An arginine on one of the helices of carbon monoxide dehydrogenase from an Anaerolineales bacterium marks one end of this binding site, which also takes in the exposed edge of a β-sheet. A 63-residue minibinder lays its first strand along that edge and its helix against the target's helix. All structures and effects described here come from computation, not from experiment.

The target, possibly one domain of the protein: MKLRGQCELPAPPVAVWHFLANPDQVSQCVPGLTAWETITPNTHFRLWLRLPFAPPAQPPLPITLAWGEQQHATSLQLLLTTQFGLQSVQATTQLTLHPLAATQTQLHFLTVITTDNRFIQQMLRHHSPKLIDSFFVTMQQRLQP

The starting binder: MILRRRIEVDFDGDLELALEVQRLFAEENGVPFKPVTRFEKDGTPFDIRVTEDAILTIDIVRN

Here is the predicted structure of the unmutated complex.
Amino acid sequence: MKLRGQCELPAPPVAVWHFLANPDQVSQCVPGLTAWETITPNTHFRLWLRLPFAPPAQPPLPITLAWGEQQHATSLQLLLTTQFGLQSVQATTQLTLHPLAATQTQLHFLTVITTDNRFIQQMLRHHSPKLIDSFFVTMQQRLQP
Amino acid sequence: MILRRRIEVDFDGDLELALEVQRLFAEENGVPFKPVTRFEKDGTPFDIRVTEDAILTIDIVRN
Repeated sequence: MKLRGQCELPAPPVAVWHFLANPDQVSQCVPGLTAWETITPNTHFRLWLRLPFAPPAQPPLPITLAWGEQQHATSLQLLLTTQFGLQSVQATTQLTLHPLAATQTQLHFLTVITTDNRFIQQMLRHHSPKLIDSFFVTMQQRLQP
Repeated sequence: MILRRRIEVDFDGDLELALEVQRLFAEENGVPFKPVTRFEKDGTPFDIRVTEDAILTIDIVRN
């Protein structure tokens, strides 16, 4: 399952890269975040999310976030893993940055989601556009001078 | 400054689901669903389209 897109950001690539490499900044863009904690400094984190399609009585979903390969001011890889009941879900996001102007960057993303569960795939397709757009809107706002 | 966002979701040929998600996204943004792909919310244009290959594309321009 693949998700892709673009976002224009009001900052140079090096500033966008530092934002994306900073767990405090990235976590504040995640919709439904209830808590986060460090597993390994600068590398490995746990996020606790309340998903819009989860029952109200369900506790927040734990998601493991890790940074993979990084190239300064150019690209980052984000690795997410979670479990829905007995079903493991992985998401690998490749982020690439292109300068548009002195204070403007184009961010490209490609996310590959690995799960065999058709219900989980349908739920992610249904809800991902809003979650991704909320992330981008928040990121655009936080990067404004 | 004009800041664009684009989101693409591949529905693996499930055109009916792709069209349903297009409709729900338009409703959630407070605009009527139309087969024509451009409308506005709060002065921000939206362009939401589904291809025959069941790819949903959302293009948003922010002022």

Each step mutates the parent sequence, the best binder so far, and is compared with it.

## Along the first strand

What does L3Y/I7F/V9Q/D12E do? Binder L3 rests on target E8, L9, P10 and Q140, I7 on P129, I132 and D133, and V9 on L3, R125 and P129, while D12 forms a salt bridge with R125. The predicted effect is strongly negative, and no reliable binding pose emerges. Larger side chains may crowd the strand, but no single mutation can be blamed.

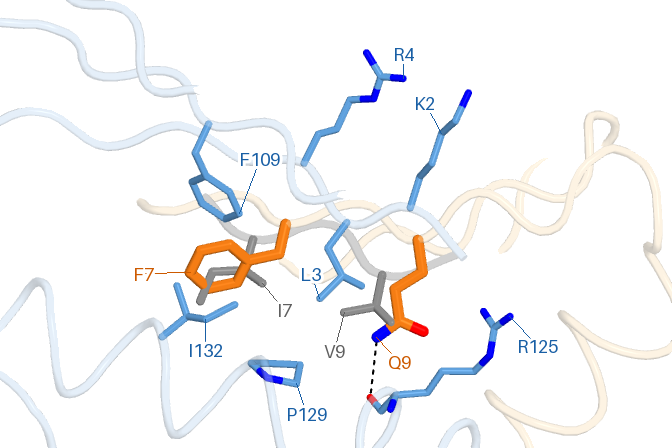
I7F and V9Q near target L3, F109, R125 and P129, with old side chains in gray, new ones in orange and target residues in blue. These views use one predicted model apiece and draw its polar contacts as dashes; the text counts only contacts that most of the models share.

## An acid at position 7

How does I7E fare in place of the isoleucine that meets target P129, I132 and D133? The modelled interface deteriorates. Glutamate touches F109 and I132 but leaves P129 and D133. A charge probably suits this largely nonpolar pocket poorly, especially beside an aspartate.

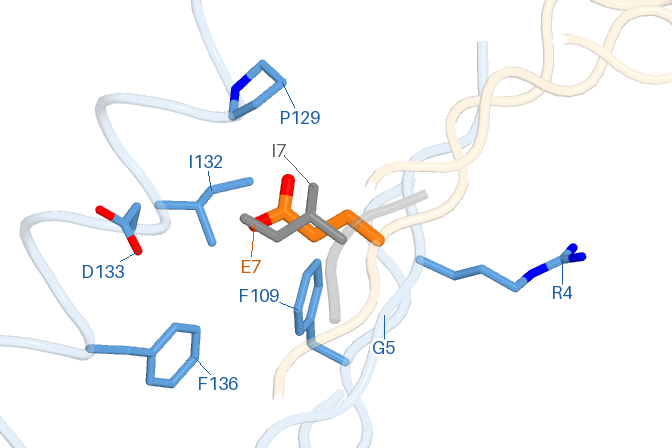
I7E among target F109, P129, I132 and D133.

## Strand and helix together

What about I7R/D12Y/V21A/E28W? Binder I7 fills its pocket, D12 pairs with target R125, V21 leans on H126, and E28 pairs with K130. This is expected to reduce affinity sharply, and the binder finds no dependable placement. Removing salt bridges while putting a charge in the pocket may be too much at once.

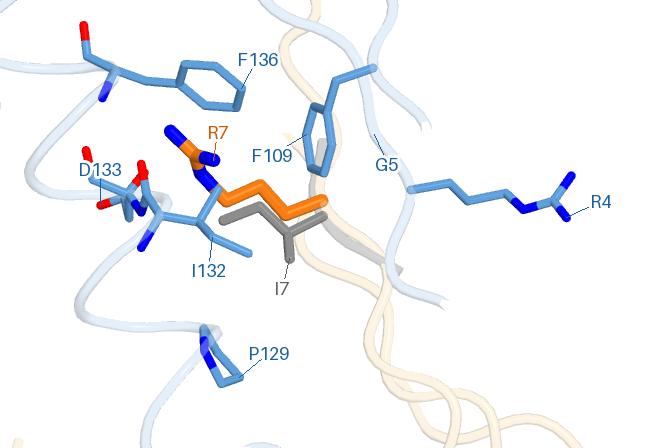
I7R, laid onto the parent's pose, near target F109, P129, I132 and D133.

## Near the N-terminus

Does I2T matter, given that binder I2 only grazes target E8 and Q104? The predicted effect is neutral. Threonine still brushes E8, and this peripheral side chain seems to contribute little.

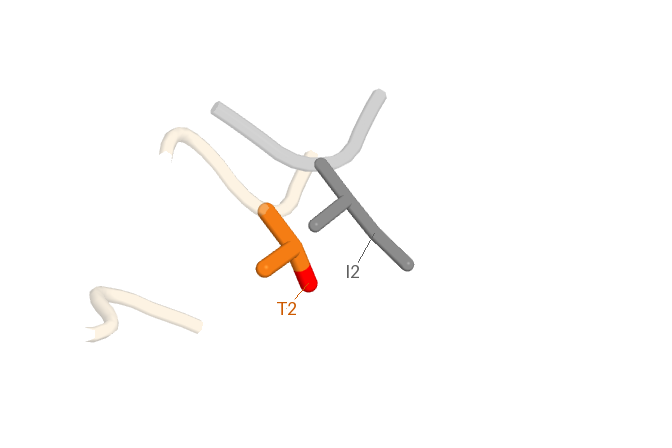
I2T, with no target residue close enough to be drawn.

## Leucine at position 28

What follows from E28L, where the binder's glutamate forms a salt bridge with target K130? It is expected to reduce affinity. Leucine makes no lasting contact, and binder F25 slips off P129. The loss of a polar anchor for the helix is a likely cause.

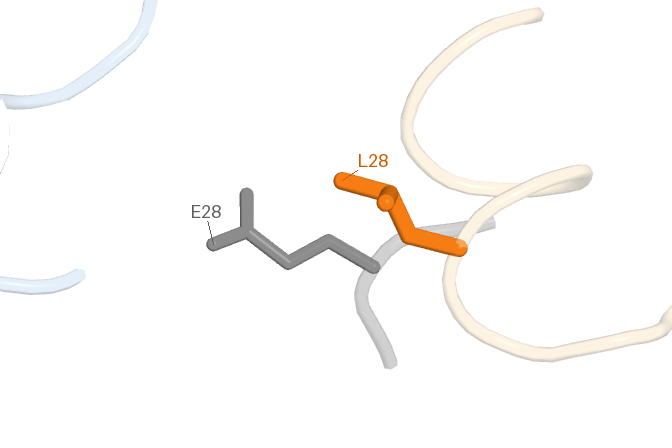
E28L, with the old binder laid onto the new pose and no target residue near enough to show.

## Methionine in the loop

How does F11M compare with the phenylalanine lying against target R125? The modelled interface deteriorates. Methionine still touches R125, so the contacts explain little, though a flat ring may support arginine better than a flexible chain does.

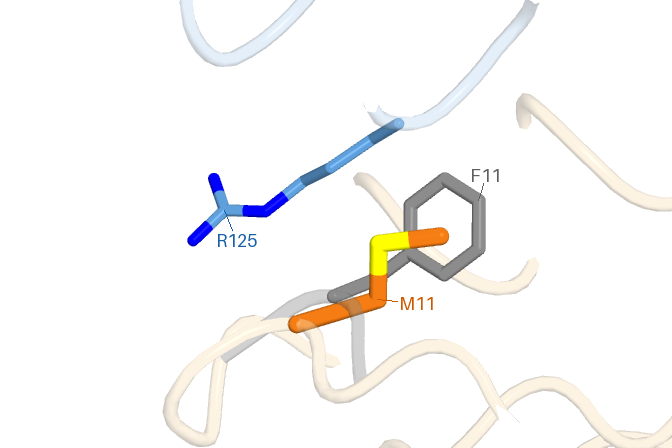
F11M beside target R125.

## Charge at position 8

What does E8K do where the binder's glutamate touches target R4 and pairs with it backbone to backbone? The predicted effect is positive, and the mutation enters the parent sequence. Lysine keeps both interactions, while binder I7 gains F109 and V9 and F25 lose P129. Charge does not explain the gain, since lysine now neighbours an arginine.

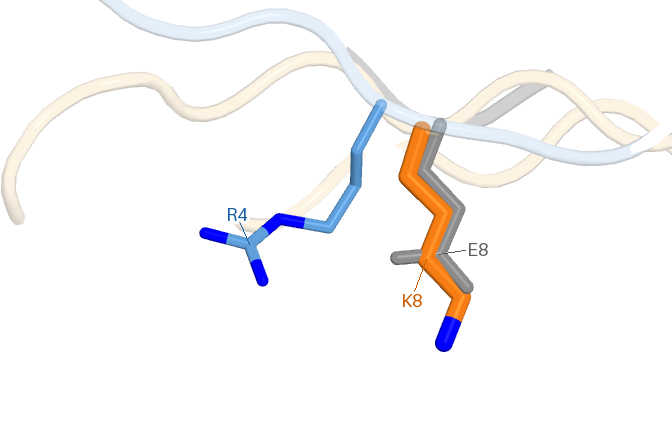
E8K next to target R4.

## The start of the helix

What comes of L15R/L17K? Binder L15 has no regular target contact, and L17 just brushes Q122 in this parent. The modelled interface improves greatly, and both mutations are carried forward. K17 lies against Q122 and makes a backbone hydrogen bond to it, while R15 stays clear of the target. Replacing exposed leucines with polar residues may help the helix settle, but this step cannot divide the credit.

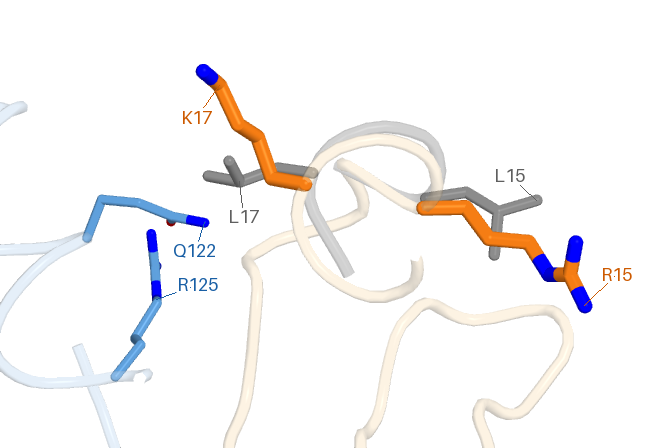
L17K and L15R, with target Q122 and R125.

## Across the fold

What is the effect of M1S/V9R/K41W/I58M? Binder M1 grazes target P10 and Q104, V9 touches L3 and R125, K41 has no stable partner, and I58 rests on P129. The predicted effect is strongly negative, with no trustworthy pose. An arginine at 9 could repel target R125, though the other mutations may contribute.

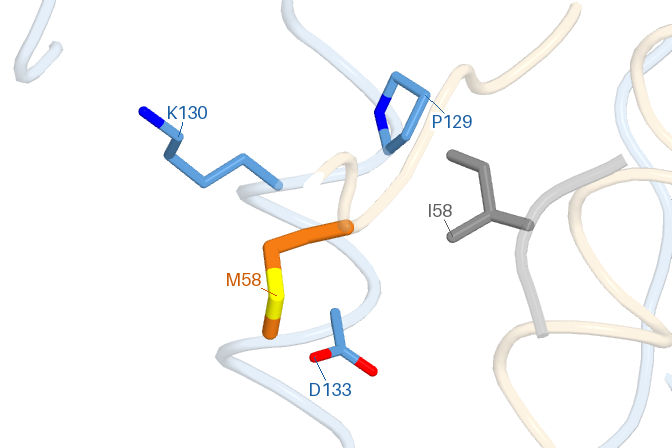
I58M, laid onto the parent's pose, near target P129, K130 and D133.

## Glutamate and proline

How does the binder take K17E/I60P? Its K17 engages target Q122, and I60 lightly touches D133. The modelled interface deteriorates badly. E17 trades Q122 for a salt bridge with R125, P60 makes no consistent contact, and binder E28 loses the hydrogen bond it now has with H126. Proline may disrupt its strand, although the glutamate could share the blame.

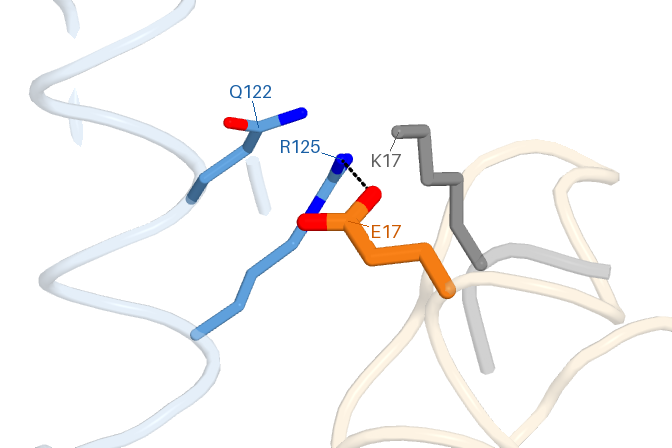
K17E with target Q122 and R125.

## Position 8 and outlying residues

What happens with K8E/K34G/T37L/T44D? Only binder K8 has a steady partner, target R4. The combination is expected to enhance affinity and becomes the parent sequence. The restored E8 keeps the backbone pairing, binder R5 regains V137, and the other new residues stay off the target. Glutamate and lysine have now each appeared in a gain, suggesting that the backbone matters more here than charge.

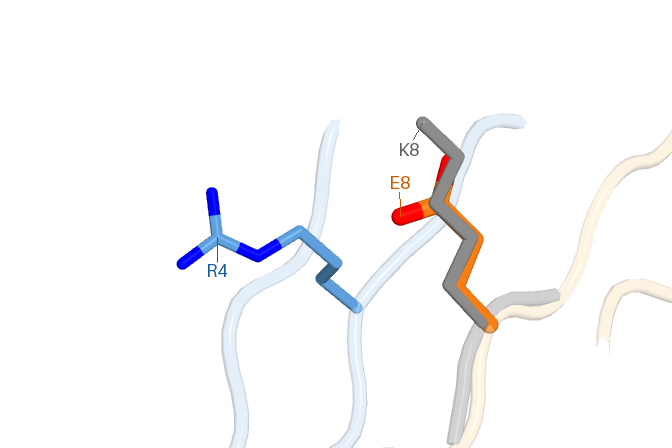
K8E beside target R4.

## Lysine at position 6

Does R6K alter anything where the binder pairs with target Q6 through the backbone? The modelled interface is essentially unchanged. Lysine preserves the pairing, which plausibly needs no particular side chain.

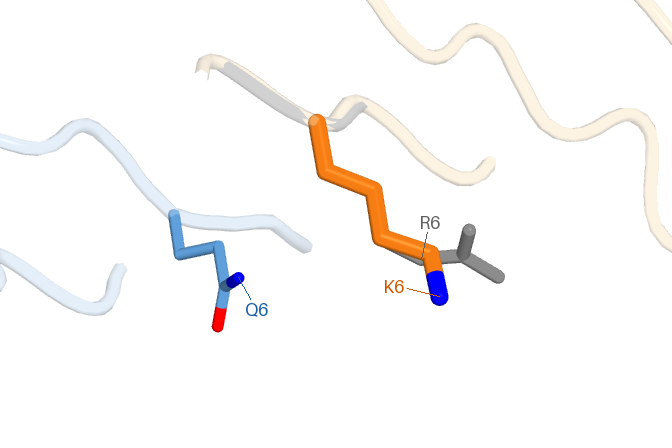
R6K next to target Q6.

## The middle of the strand

Where does R5W/R6T/I7N/D10W lead? Binder R5 forms a salt bridge with target D133, hydrogen-bonds to Q140 and touches C7 and V137. I7 sits among F109, P129, I132 and D133, while R6 and D10 pair with the backbones of Q6 and K2.

The predicted effect is negative. The strand pairing survives, but W5 shifts toward P129 and I132 without arginine's polar bonds, and N7 retains only F109. These losses are the likeliest explanation, though neither is isolated.

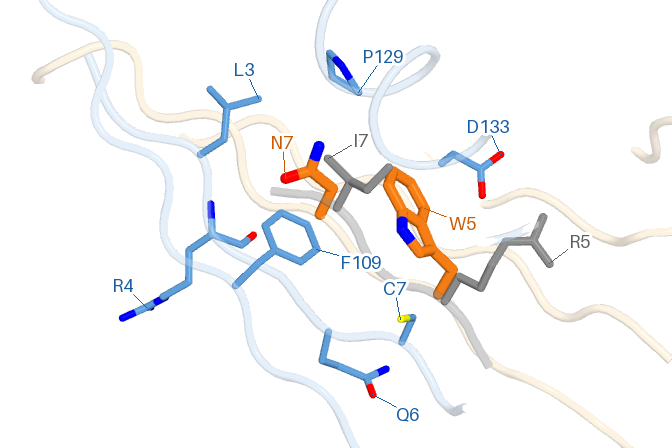
R5W and I7N near target C7, F109, P129 and D133.

## Alanine at position 17

What does K17A do to the binder's packing and backbone hydrogen bond with target Q122? Predicted affinity holds steady, and the parent stays. Alanine gives up the packing but keeps the bond, so the long side chain appears dispensable.

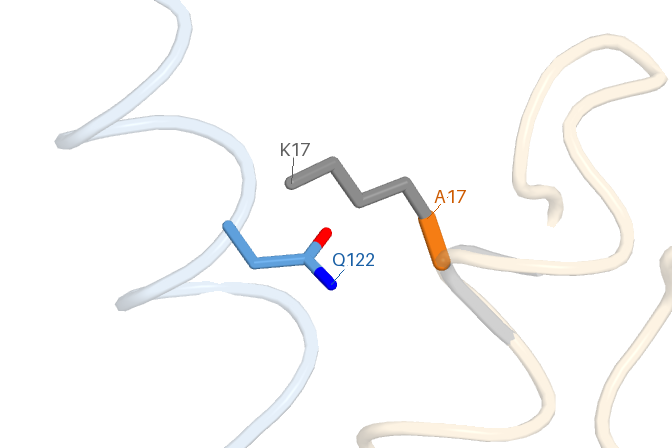
K17A beside target Q122.

## Leucine at position 17

And K17L, which puts the original residue back against target Q122? Again the predicted effect is neutral. Leucine keeps both the packing and the backbone bond. This hints that the gain from L15R/L17K owes more to L15R, although the surrounding sequence has since changed.

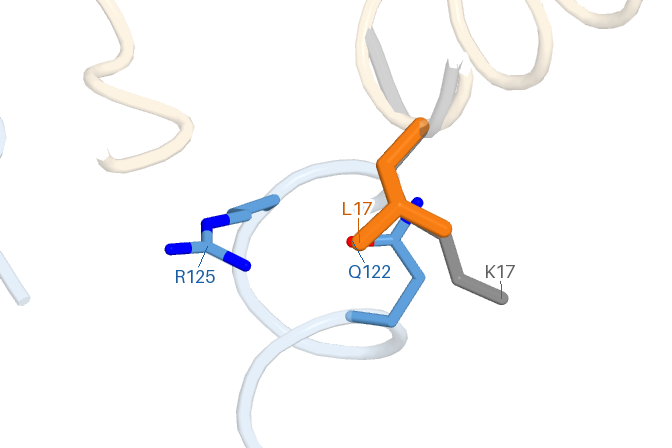
K17L with target Q122 and R125.

## Serine and leucine

How does E28S/I60L turn out? Binder E28 hydrogen-bonds to target H126, and I60 skims D133. The pair is expected to reduce affinity substantially. S28 merely grazes K130, while L60 settles against D133. Serine may be too short to anchor the helix, consistent with E28L, but the change at 60 could also matter.

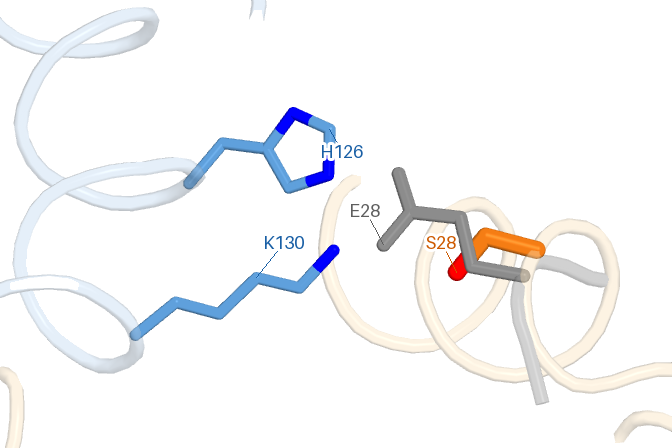
E28S near target H126 and K130.

## The helix face

What results from K17E/L24R/F25L/V61I? Binder K17 meets target Q122, L24 and F25 rest on H126, and V61 is off the interface. The modelled interface deteriorates. E17 again swaps Q122 for a salt bridge with R125, and R24 still touches H126, but L25 loses contact. Both the lost ring and the lost Q122 bond are plausible causes.

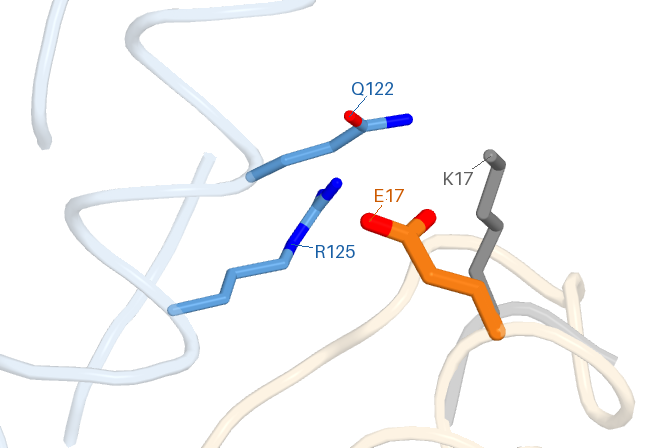
K17E alongside target Q122 and R125.

## What this target wants

The best design carries L15R/L17K/K34G/T37L/T44D, with E8 restored. Its modelled interface is confident and greatly improved over the start: MILRRRIEVDFDGDREKALEVQRLFAEENGVPFGPVLRFEKDGDPFDIRVTEDAILTIDIVRN

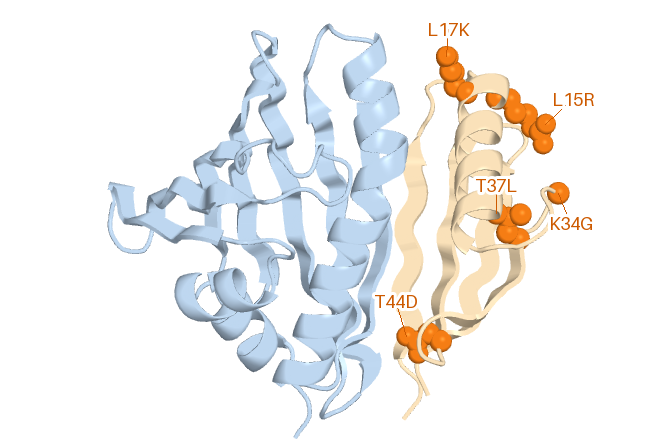
The final complex, with the target in pale blue, the binder in pale orange and side chains that differ from the start as orange spheres.

The predictions favor a strand whose positions 4, 6, 8 and 10 pair with the backbones of target E8, Q6, R4 and K2, with some side-chain freedom at 6 and 8. They favor isoleucine at 7 for the pocket of target F109, P129 and I132, and a ring at 11 against R125. Arginine at 5 for target D133 and Q140, and aspartate at 12 for R125, look worth keeping, though neither is changed alone.

On the binder's helix, they favor a long polar residue, glutamate, at 28 near target H126 and K130. Nonpolar residues at 21, 24 and 25 cover H126 in the best model. Position 17 accepts lysine, alanine or leucine, and arginine at 15 may help indirectly.

They argue against an acid at 7, methionine at 11 and leucine at 28. Glutamate at 17, polar residues at 9 and proline at 60 are also suspect, but appear only in combinations.